User: The target is a CENP-V/GFA domain-containing protein from Sphingomonadaceae, possibly just one domain of it.

Target sequence: MIEGGCNCGAVRYRAEGNPIVVAQCHCTNCRRQSGSAFSVNLLFKGAAVSQDGELSVYEDRDTFSGNAVLRKFCGRCGSPVFSEPTDGKGLLIVKAGTLDDPASFVPTVSVWTSTALPWVVLPEGQYAFEKNA

Starting minibinder sequence: DGFLRLFAAFQAFLYVVLFSDDEGDEKIEEMFEKFKEALRAYFRSLKESGRFNEEKIRKQREFMLDLVEQIDKYEAEKLKEAFEEILEEFAQ

Folding the sequences together gives this model.
Amino acid sequence: MIEGGCNCGAVRYRAEGNPIVVAQCHCTNCRRQSGSAFSVNLLFKGAAVSQDGELSVYEDRDTFSGNAVLRKFCGRCGSPVFSEPTDGKGLLIVKAGTLDDPASFVPTVSVWTSTALPWVVLPEGQYAFEKNA
Amino acid sequence: DGFLRLFAAFQAFLYVVLFSDDEGDEKIEEMFEKFKEALRAYFRSLKESGRFNEEKIRKQREFMLDLVEQIDKYEAEKLKEAFEEILEEFAQ
């Protein structure tokens, strides 16, 4: 059981099983949403994730992938908690910074490296894609 | 370490299966070949170090199959067949 939540504690979630993929995303939208050089994303089937508390939603329509993404964040403290693609695949993306125990979830894939900041060093042994796969 | 490289190749394969578009079959096959090479390298490392343990490998196989089956049953069957084929290469 993987658990996490927002900074203020108003939102808590739990995910069953392991993430399908742990990836870095270097697209501009992820930088802005995360407030960081890149986001670290744990991909789950949405049915595997449950939450307590309400998240605010920003519908991000102008994304690199071309599908709108629901950016879910805590309206009280601002923590970006989930991204939910609207591509019909049933995925929910957990932002690694909101995990209680993030250390064991090492990214192995980086996407949109064409817009990666030039001073960012990608982890050793990972796979990098200039755009989405 | 050989397992870390194998796991990265596996994760990349899953990502490509998830997000490849209409032209994605070639990308899926290319990444699957890289996965197979990583698996061979891993098994070779285990054999050479005397750490080739069938129970451990079975658990790793089950973990990988469970994840890919959640995404795509066709790719799961491909992975299962390739895993068995590569295990036979190291069964000598």
């Amino acid at each position: 059981m993987i658990e996490g939540g927002c900074n203020c504690g108003a939102v808590r979630y739990r995910a069953e099983g392991n993430p399908i993929v742990v990836a870095q995303c270097h697209c501009t939208n992820c930088r802005r949403q995360s407030g960081s050089a890149f986001s670290v994303n744990l991909l789950f089937k949405g049915a595997a994730v449950s939450q307590d508390g309400e998240l605010s939603v920003y519908e991000d329509r102008d994304t690199f992938s071309g599908n709108a993404v629901l950016r879910k964040f805590c309206g009280r403290c601002g923590s970006p908690v989930f991204s939910e693609p609207t591509d019909g695949k049933g995925l929910l993306i957990v932002k690694a910074g909101t995990l209680d125990d993030p250390a064991s979830f090492v990214p192995t894939v980086s996407v949109w490296t064409s817009t990666a900041l030039p001073w960012v060093v990608l982890p050793e042994g990972q796979y990098a894609f200039e755009k989405n796969a | 370490d050989g397992f870390l490289r194998l796991f990265a190749a596996f994760q990349a394969f899953l990502y490509v299966v998830l997000f490849s578009d209409d032209e994605g079959d070639e990308k899926i096959e290319e990444m699957f070949e890289k996965f197979k090479e990583a698996l061979r390298a891993y098994f070779r490392s285990l054999k050479e170090s005397g750490r080739f343990n069938e129970e451990k490998i079975r658990k790793q196989r089950e973990f990988m199959l469970d994840l890919v089956e959640q995404i795509d049953k066709y790719e799961a069957e491909k992975l299962k067949e390739a895993f068995e084929e590569i295990l036979e290469e190291f069964a000598q």

Where does the binder sit?

Reply: It covers target strand residues including Ile20, Val21, Leu43, Leu91, Tyr127 and Phe129, and loop residues such as Lys89, Thr108 and Ala133. Binder helix 1 makes most of the contacts, helped by helices 2 and 3. Every structure and every effect on binding here is computed by a model, not measured. Each step mutates the reference, meaning the best binder so far.

User: Does p.Gln11Tyr tend to improve or spoil binding?

Reply: Gln11, on helix 1, hydrogen-bonds to target Thr108 and the backbone of Ile20 and Val22, and lies against Val21. The mutation is predicted to spoil binding badly. Tyrosine still touches Thr108 but makes none of those bonds, and binder Phe7 and Ala8 lose Thr108. The ring probably needs more room than it has.

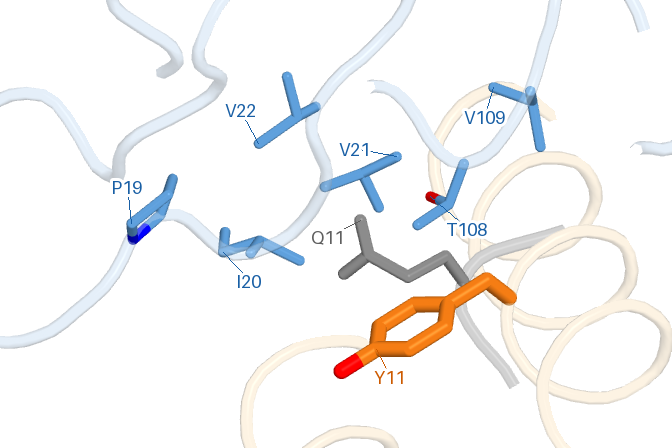
Binder p.Gln11Tyr, with the old side chain gray, the new one orange, and target residues including Ile20, Val22 and Thr108 blue. Dashes in these pictures mark polar contacts in a single prediction; the text follows the consensus of the predictions, so the two can differ.

User: Sort p.Ala9Met + p.Lys34Phe into one of three bins: stronger binder, weaker binder, or no change.

Reply: Ala9 on helix 1 rests on target Tyr127, which Lys34 on helix 2 only grazes. The predicted bin is no change, so the reference stays. Met9 keeps the Tyr127 contact and Phe34 finds no lasting partner, so the added bulk seems to offer nothing new.

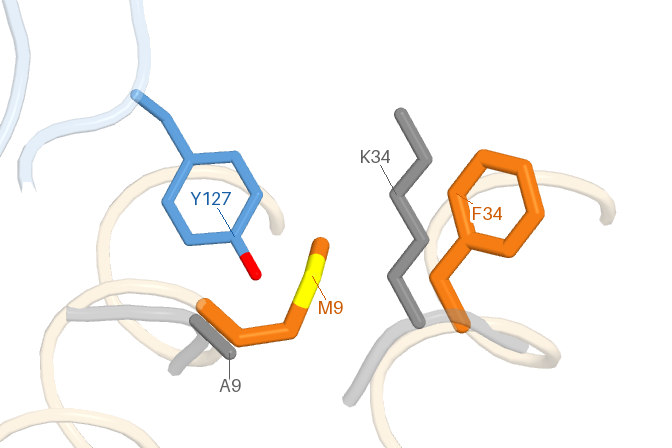
Binder p.Ala9Met + p.Lys34Phe with target Tyr127.

User: State how p.Lys27Glu + p.Phe63Val alters the interaction.

Reply: Lys27 on helix 2 hydrogen-bonds to the backbone of target Ala133, and Phe63 on helix 3 leans on target Asn18. The modelled interaction is essentially unaltered, and neither mutation is kept. Glu27 lets go and Val63 only brushes Asn18, while binder Leu67 settles against target Asn18 and Ile20, perhaps compensating.

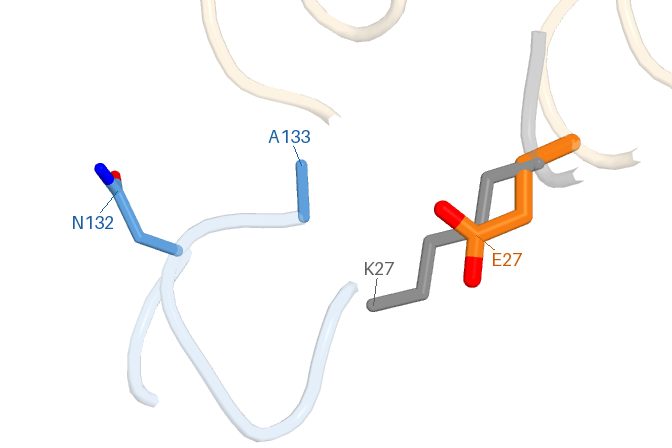
Binder p.Lys27Glu with target Asn132 and Ala133.

User: Does p.Gln11Phe + p.Glu81Lys weaken the interaction?

Reply: Gln11 bonds to target Ile20, Val22 and Thr108, whereas Glu81 on helix 4 has no stable contact. Yes, the predicted interaction weakens greatly, and the pair is dropped. Phe11 touches only Thr108, and Lys81 stays off the target. The resemblance to tyrosine points to the ring at position 11, though this step does not isolate it.

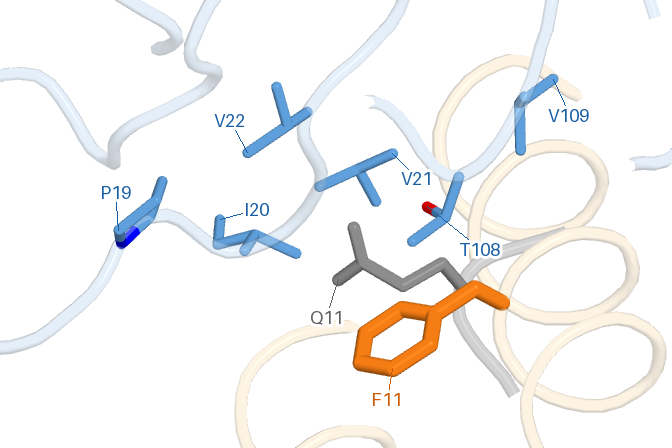
Binder p.Gln11Phe with target Ile20, Val21, Val22 and Thr108.

User: Up, down, or flat: how does p.Gln11Gly affect binding?

Reply: This removes the side chain linking the target's Ile20 to Val22 stretch with Thr108. Predicted binding is flat, and Gln11 stays. Glycine only skims target Val21, Thr108 and Val109. The hydrogen bonds thus appear dispensable, which makes crowding the likelier trouble with the rings.

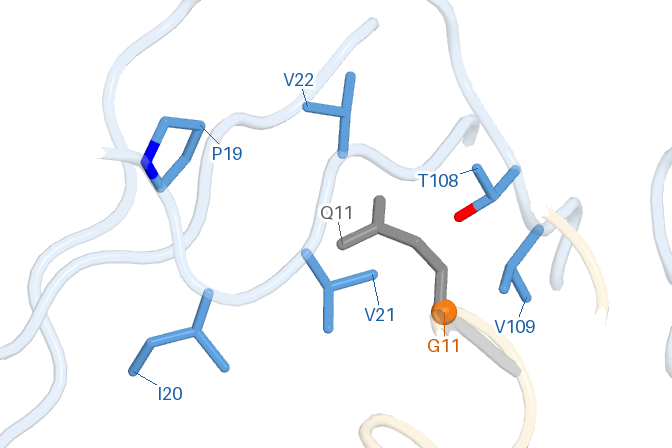
Binder p.Gln11Gly with target Val21, Thr108 and Val109.

User: Would p.Gln11Ile improve binding or spoil it?

Reply: Glutamine reaches between target Val21 and Thr108 on a slender, flexible chain. Isoleucine is predicted to spoil binding severely and is discarded. The binder cannot be placed reliably, so there are no contacts to interpret. Branching next to the backbone may fit poorly here, but that is conjecture.

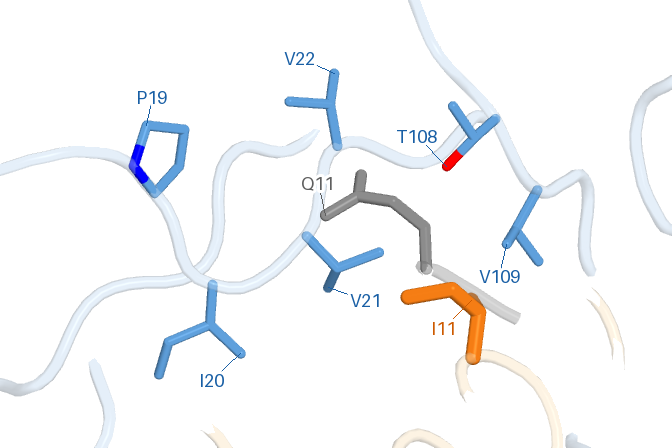
Binder p.Gln11Ile with target Ile20, Val21 and Thr108.

User: Which bin takes p.Leu18Tyr: stronger, weaker, or no change?

Reply: Leu18 on helix 1 lies against target Leu91, and its backbone hydrogen-bonds to target Lys89. The prediction is a weaker binder, so leucine stays. Tyrosine keeps those contacts and adds packing and a hydrogen bond at Lys89, but binder Tyr15 loses its packing against target Asn132. Accommodating the ring may disturb its neighbours.

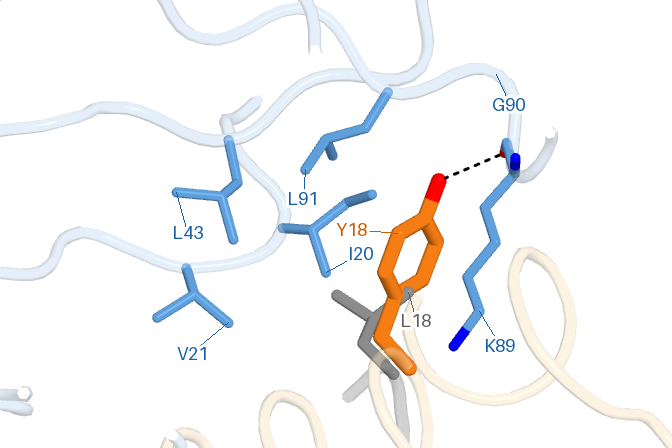
Binder p.Leu18Tyr with target Lys89, Gly90 and Leu91.

User: How does p.Gln11Glu alter the interaction?

Reply: The Gln11 amide bonds to target Thr108 and the backbone of Ile20 and Val22. The computed interaction is about the same, and the reference stands. Glutamate loses the backbone bonds but still touches target Val21 and bonds to Thr108. Its glutamine-like shape probably matters more than its charge.

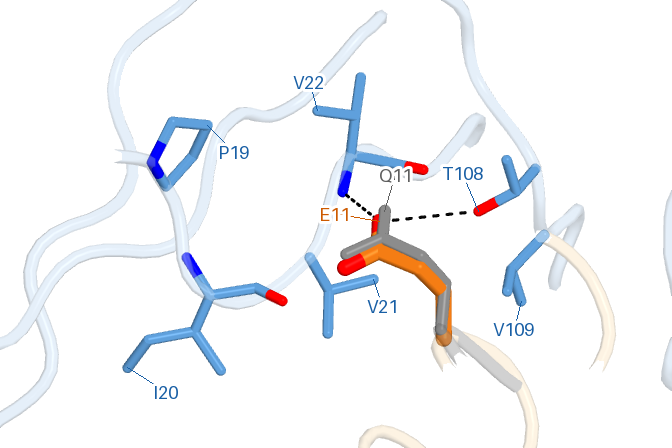
Binder p.Gln11Glu with target Val21, Val22 and Thr108.

User: Does p.Lys34Leu weaken the interaction?

Reply: Lys34 makes only glancing contact with target Tyr127. No, the predicted interaction is essentially unaffected, and lysine stays. Leucine touches Tyr127 just as lightly. Together with the earlier phenylalanine, this suggests the position is too peripheral to reward a hydrophobic side chain.

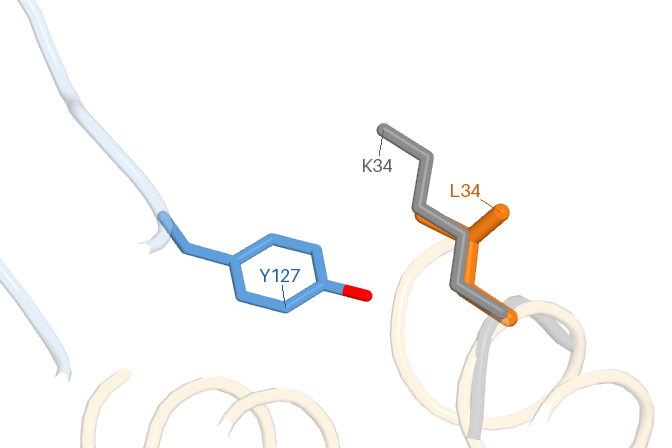
Binder p.Lys34Leu with target Tyr127.

User: Is binding up, down, or flat with p.Leu4Tyr?

Reply: Leu4, near the start of helix 1, has no persistent target contact. Predicted binding is up, and this becomes the reference. Tyr4 hydrogen-bonds to the backbone of target Pro107 and lies against Thr108 and Gly125. Binder Arg5 also gains a salt bridge to target Glu124, and binder Phe19 meets target Lys89. The longer, hydroxyl-tipped side chain seems to anchor this end of the helix between the target's loops.

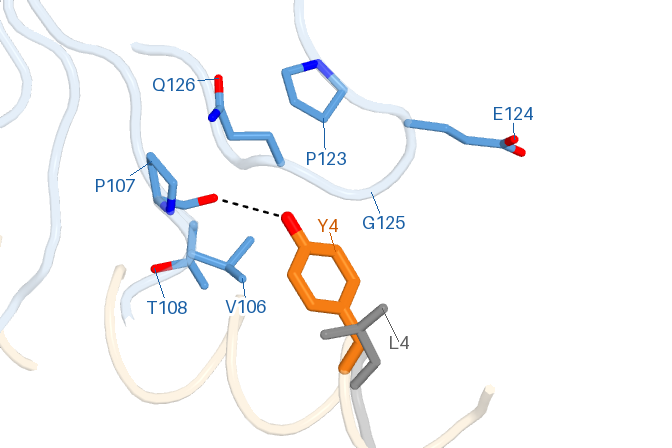
Binder p.Leu4Tyr with target Pro107, Thr108, Glu124 and Gly125.

User: Tell me whether p.Ala12Ile tends to improve or spoil binding.

Reply: Ala12 on helix 1 sits against target Tyr127 and Phe129. The mutation is expected to spoil binding badly and is not kept. Ile12 touches target Val109 and Tyr127 but loses Phe129, while binder Tyr4 loses its packing and Arg5 its salt bridge. The extra bulk probably levers the helix out of position.

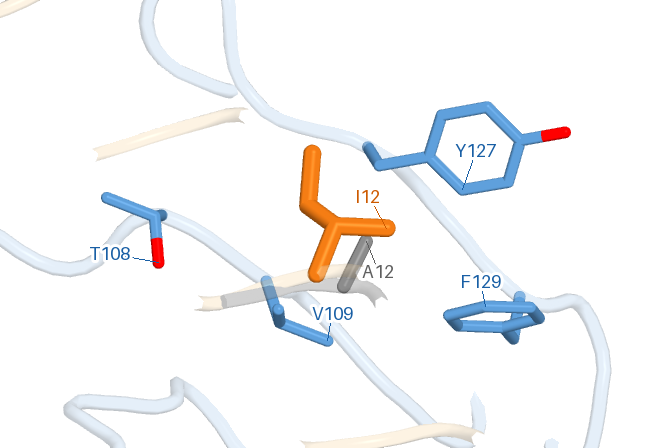
Binder p.Ala12Ile with target Val109, Tyr127 and Phe129.

User: Sort p.Tyr4Glu + p.Leu18Phe: stronger binder, weaker binder, or no change.

Reply: Tyr4 engages target Pro107, Thr108 and Gly125, and Leu18 meets target Lys89 and Leu91. A much weaker binder is predicted, so the reference holds. Phe18 keeps leucine's contacts, but Glu4 disengages. The Arg5 salt bridge goes too, as does the bond from Gln11 to target Val22. Losing tyrosine plausibly contributes, although a ring at position 18 may carry its own cost.

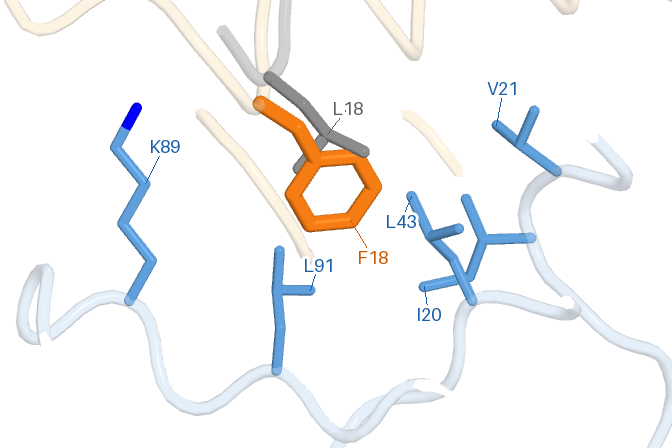
Binder p.Leu18Phe with target Leu43, Lys89 and Leu91.

User: State what p.Glu54Leu + p.Ile71Val does to the interaction.

Reply: Both are on helix 3, where Glu54 has no regular target partner and Ile71 touches target Ile20. The modelled interaction is enhanced, and both mutations enter the reference. Val71 still touches Ile20, Leu54 stays off the target, and binder Phe7 eases away from target Thr108. These contacts do not explain the gain, and neither mutation can be credited alone.

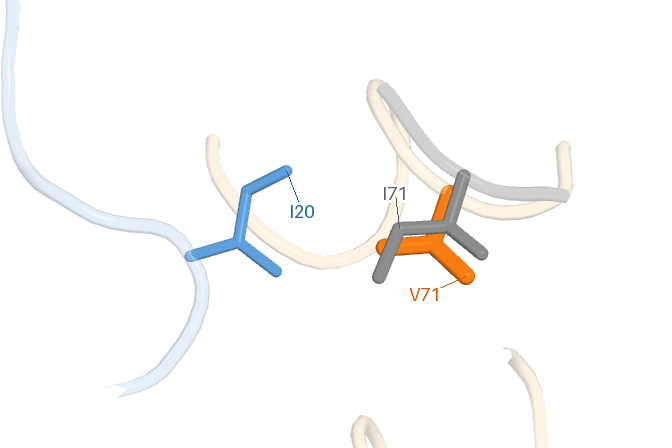
Binder p.Ile71Val with target Ile20.

User: Does p.Phe7Leu + p.Tyr15Ala weaken the interaction?

Reply: On helix 1, Phe7 now only grazes target Thr108, while Tyr15 contacts target Leu43, Val111 and Ala133 and hydrogen-bonds to Asn132. No, the predicted interaction tightens, and the pair joins the reference. Leu7 rests on Thr108, Ala15 just brushes target Val21 and Ala133, and binder Gln11 loses its bond to target Ile20. Smaller side chains may let the helix seat more comfortably, but their separate contributions are unknown.

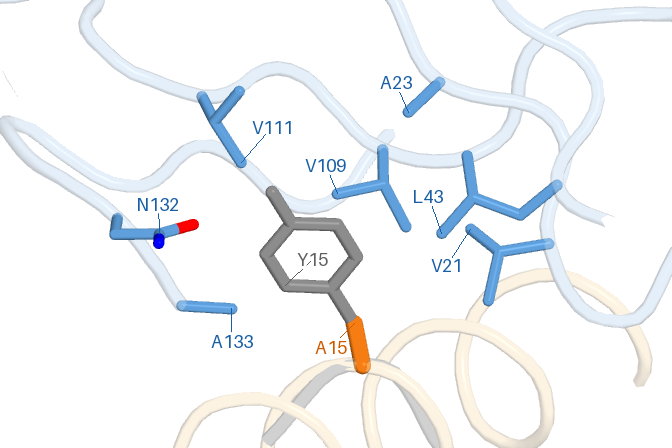
Binder p.Tyr15Ala with target Val21, Leu43, Val111, Asn132 and Ala133.

User: Answer up, down, or flat for p.Tyr4Arg + p.Ala8Arg.

Reply: Tyr4 bonds to target Pro107 and lies against Val106, Thr108 and Gly125. Ala8, a helical turn along, touches target Thr108 and Tyr127. Predicted binding is sharply down, so both are dropped. Arg8 keeps alanine's partners and bonds to the Gly125 backbone, but Arg4 finds no hold and the Arg5 salt bridge disappears. The lost anchor, crowding at position 8, or both could be responsible.

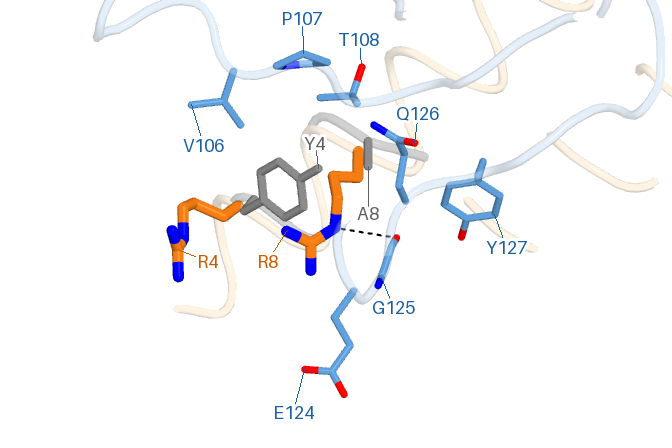
Binder p.Tyr4Arg + p.Ala8Arg with target Pro107, Thr108, Gly125 and Tyr127.

User: Is p.Phe19Gly likely to improve or spoil binding?

Reply: Phe19 on helix 1 contacts target Leu43, Lys89, Leu91 and Asn132. In the prediction the mutation seems to do neither, so phenylalanine stays. Glycine only skims target Lys89, Asn132 and Ala133. The contacts do not explain why losing so much packing costs so little.

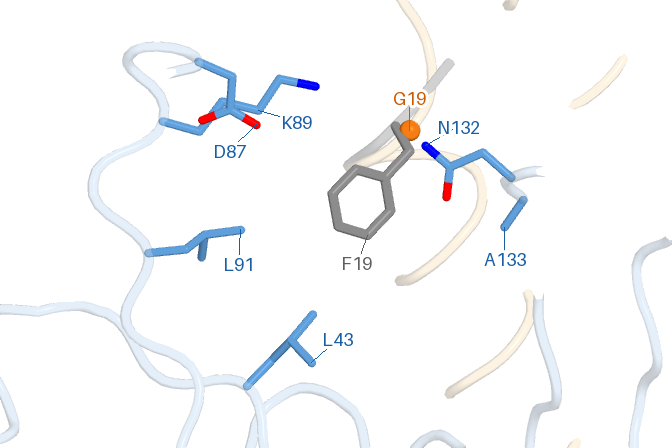
Binder p.Phe19Gly with target Leu43, Lys89, Leu91 and Asn132.

User: Which design is best overall?

Reply: It carries p.Leu4Tyr + p.Phe7Leu + p.Tyr15Ala + p.Glu54Leu + p.Ile71Val. Its predicted binding is far better than the starting design's, and its interface is modelled with confidence.

Final sequence: DGFYRLLAAFQAFLAVVLFSDDEGDEKIEEMFEKFKEALRAYFRSLKESGRFNLEKIRKQREFMLDLVEQVDKYEAEKLKEAFEEILEEFAQ

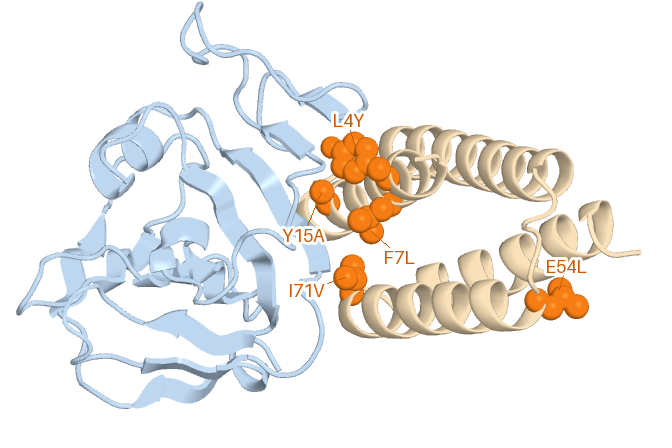
The final complex, with the target pale blue, the binder pale orange, and side chains that differ from the start as orange spheres.

User: What does this target want from a binder?

Reply: The predictions favor a closely seated helix 1. Tyrosine at binder position 4 is the best-supported gain, reaching the backbone of target Pro107 while binder Arg5 pairs with target Glu124. Alanine suits position 12, against target Tyr127 and Phe129, and probably position 8. Position 11 accepts glutamine, glutamate or glycine, so fit seems to outweigh hydrogen bonding there. Leucine is preferred to tyrosine at 18. Binder Leu7 with Ala15, and Leu54 with Val71, are favored as pairs, while positions 9, 19, 27, 34 and 63 tolerate the changes tried.

The predictions argue against rings or isoleucine at binder position 11, isoleucine at 12, and probably charged replacements for Tyr4, though those appear only alongside other mutations. They favor reaching the target's loops from the start of helix 1 while keeping the middle of its binding face compact.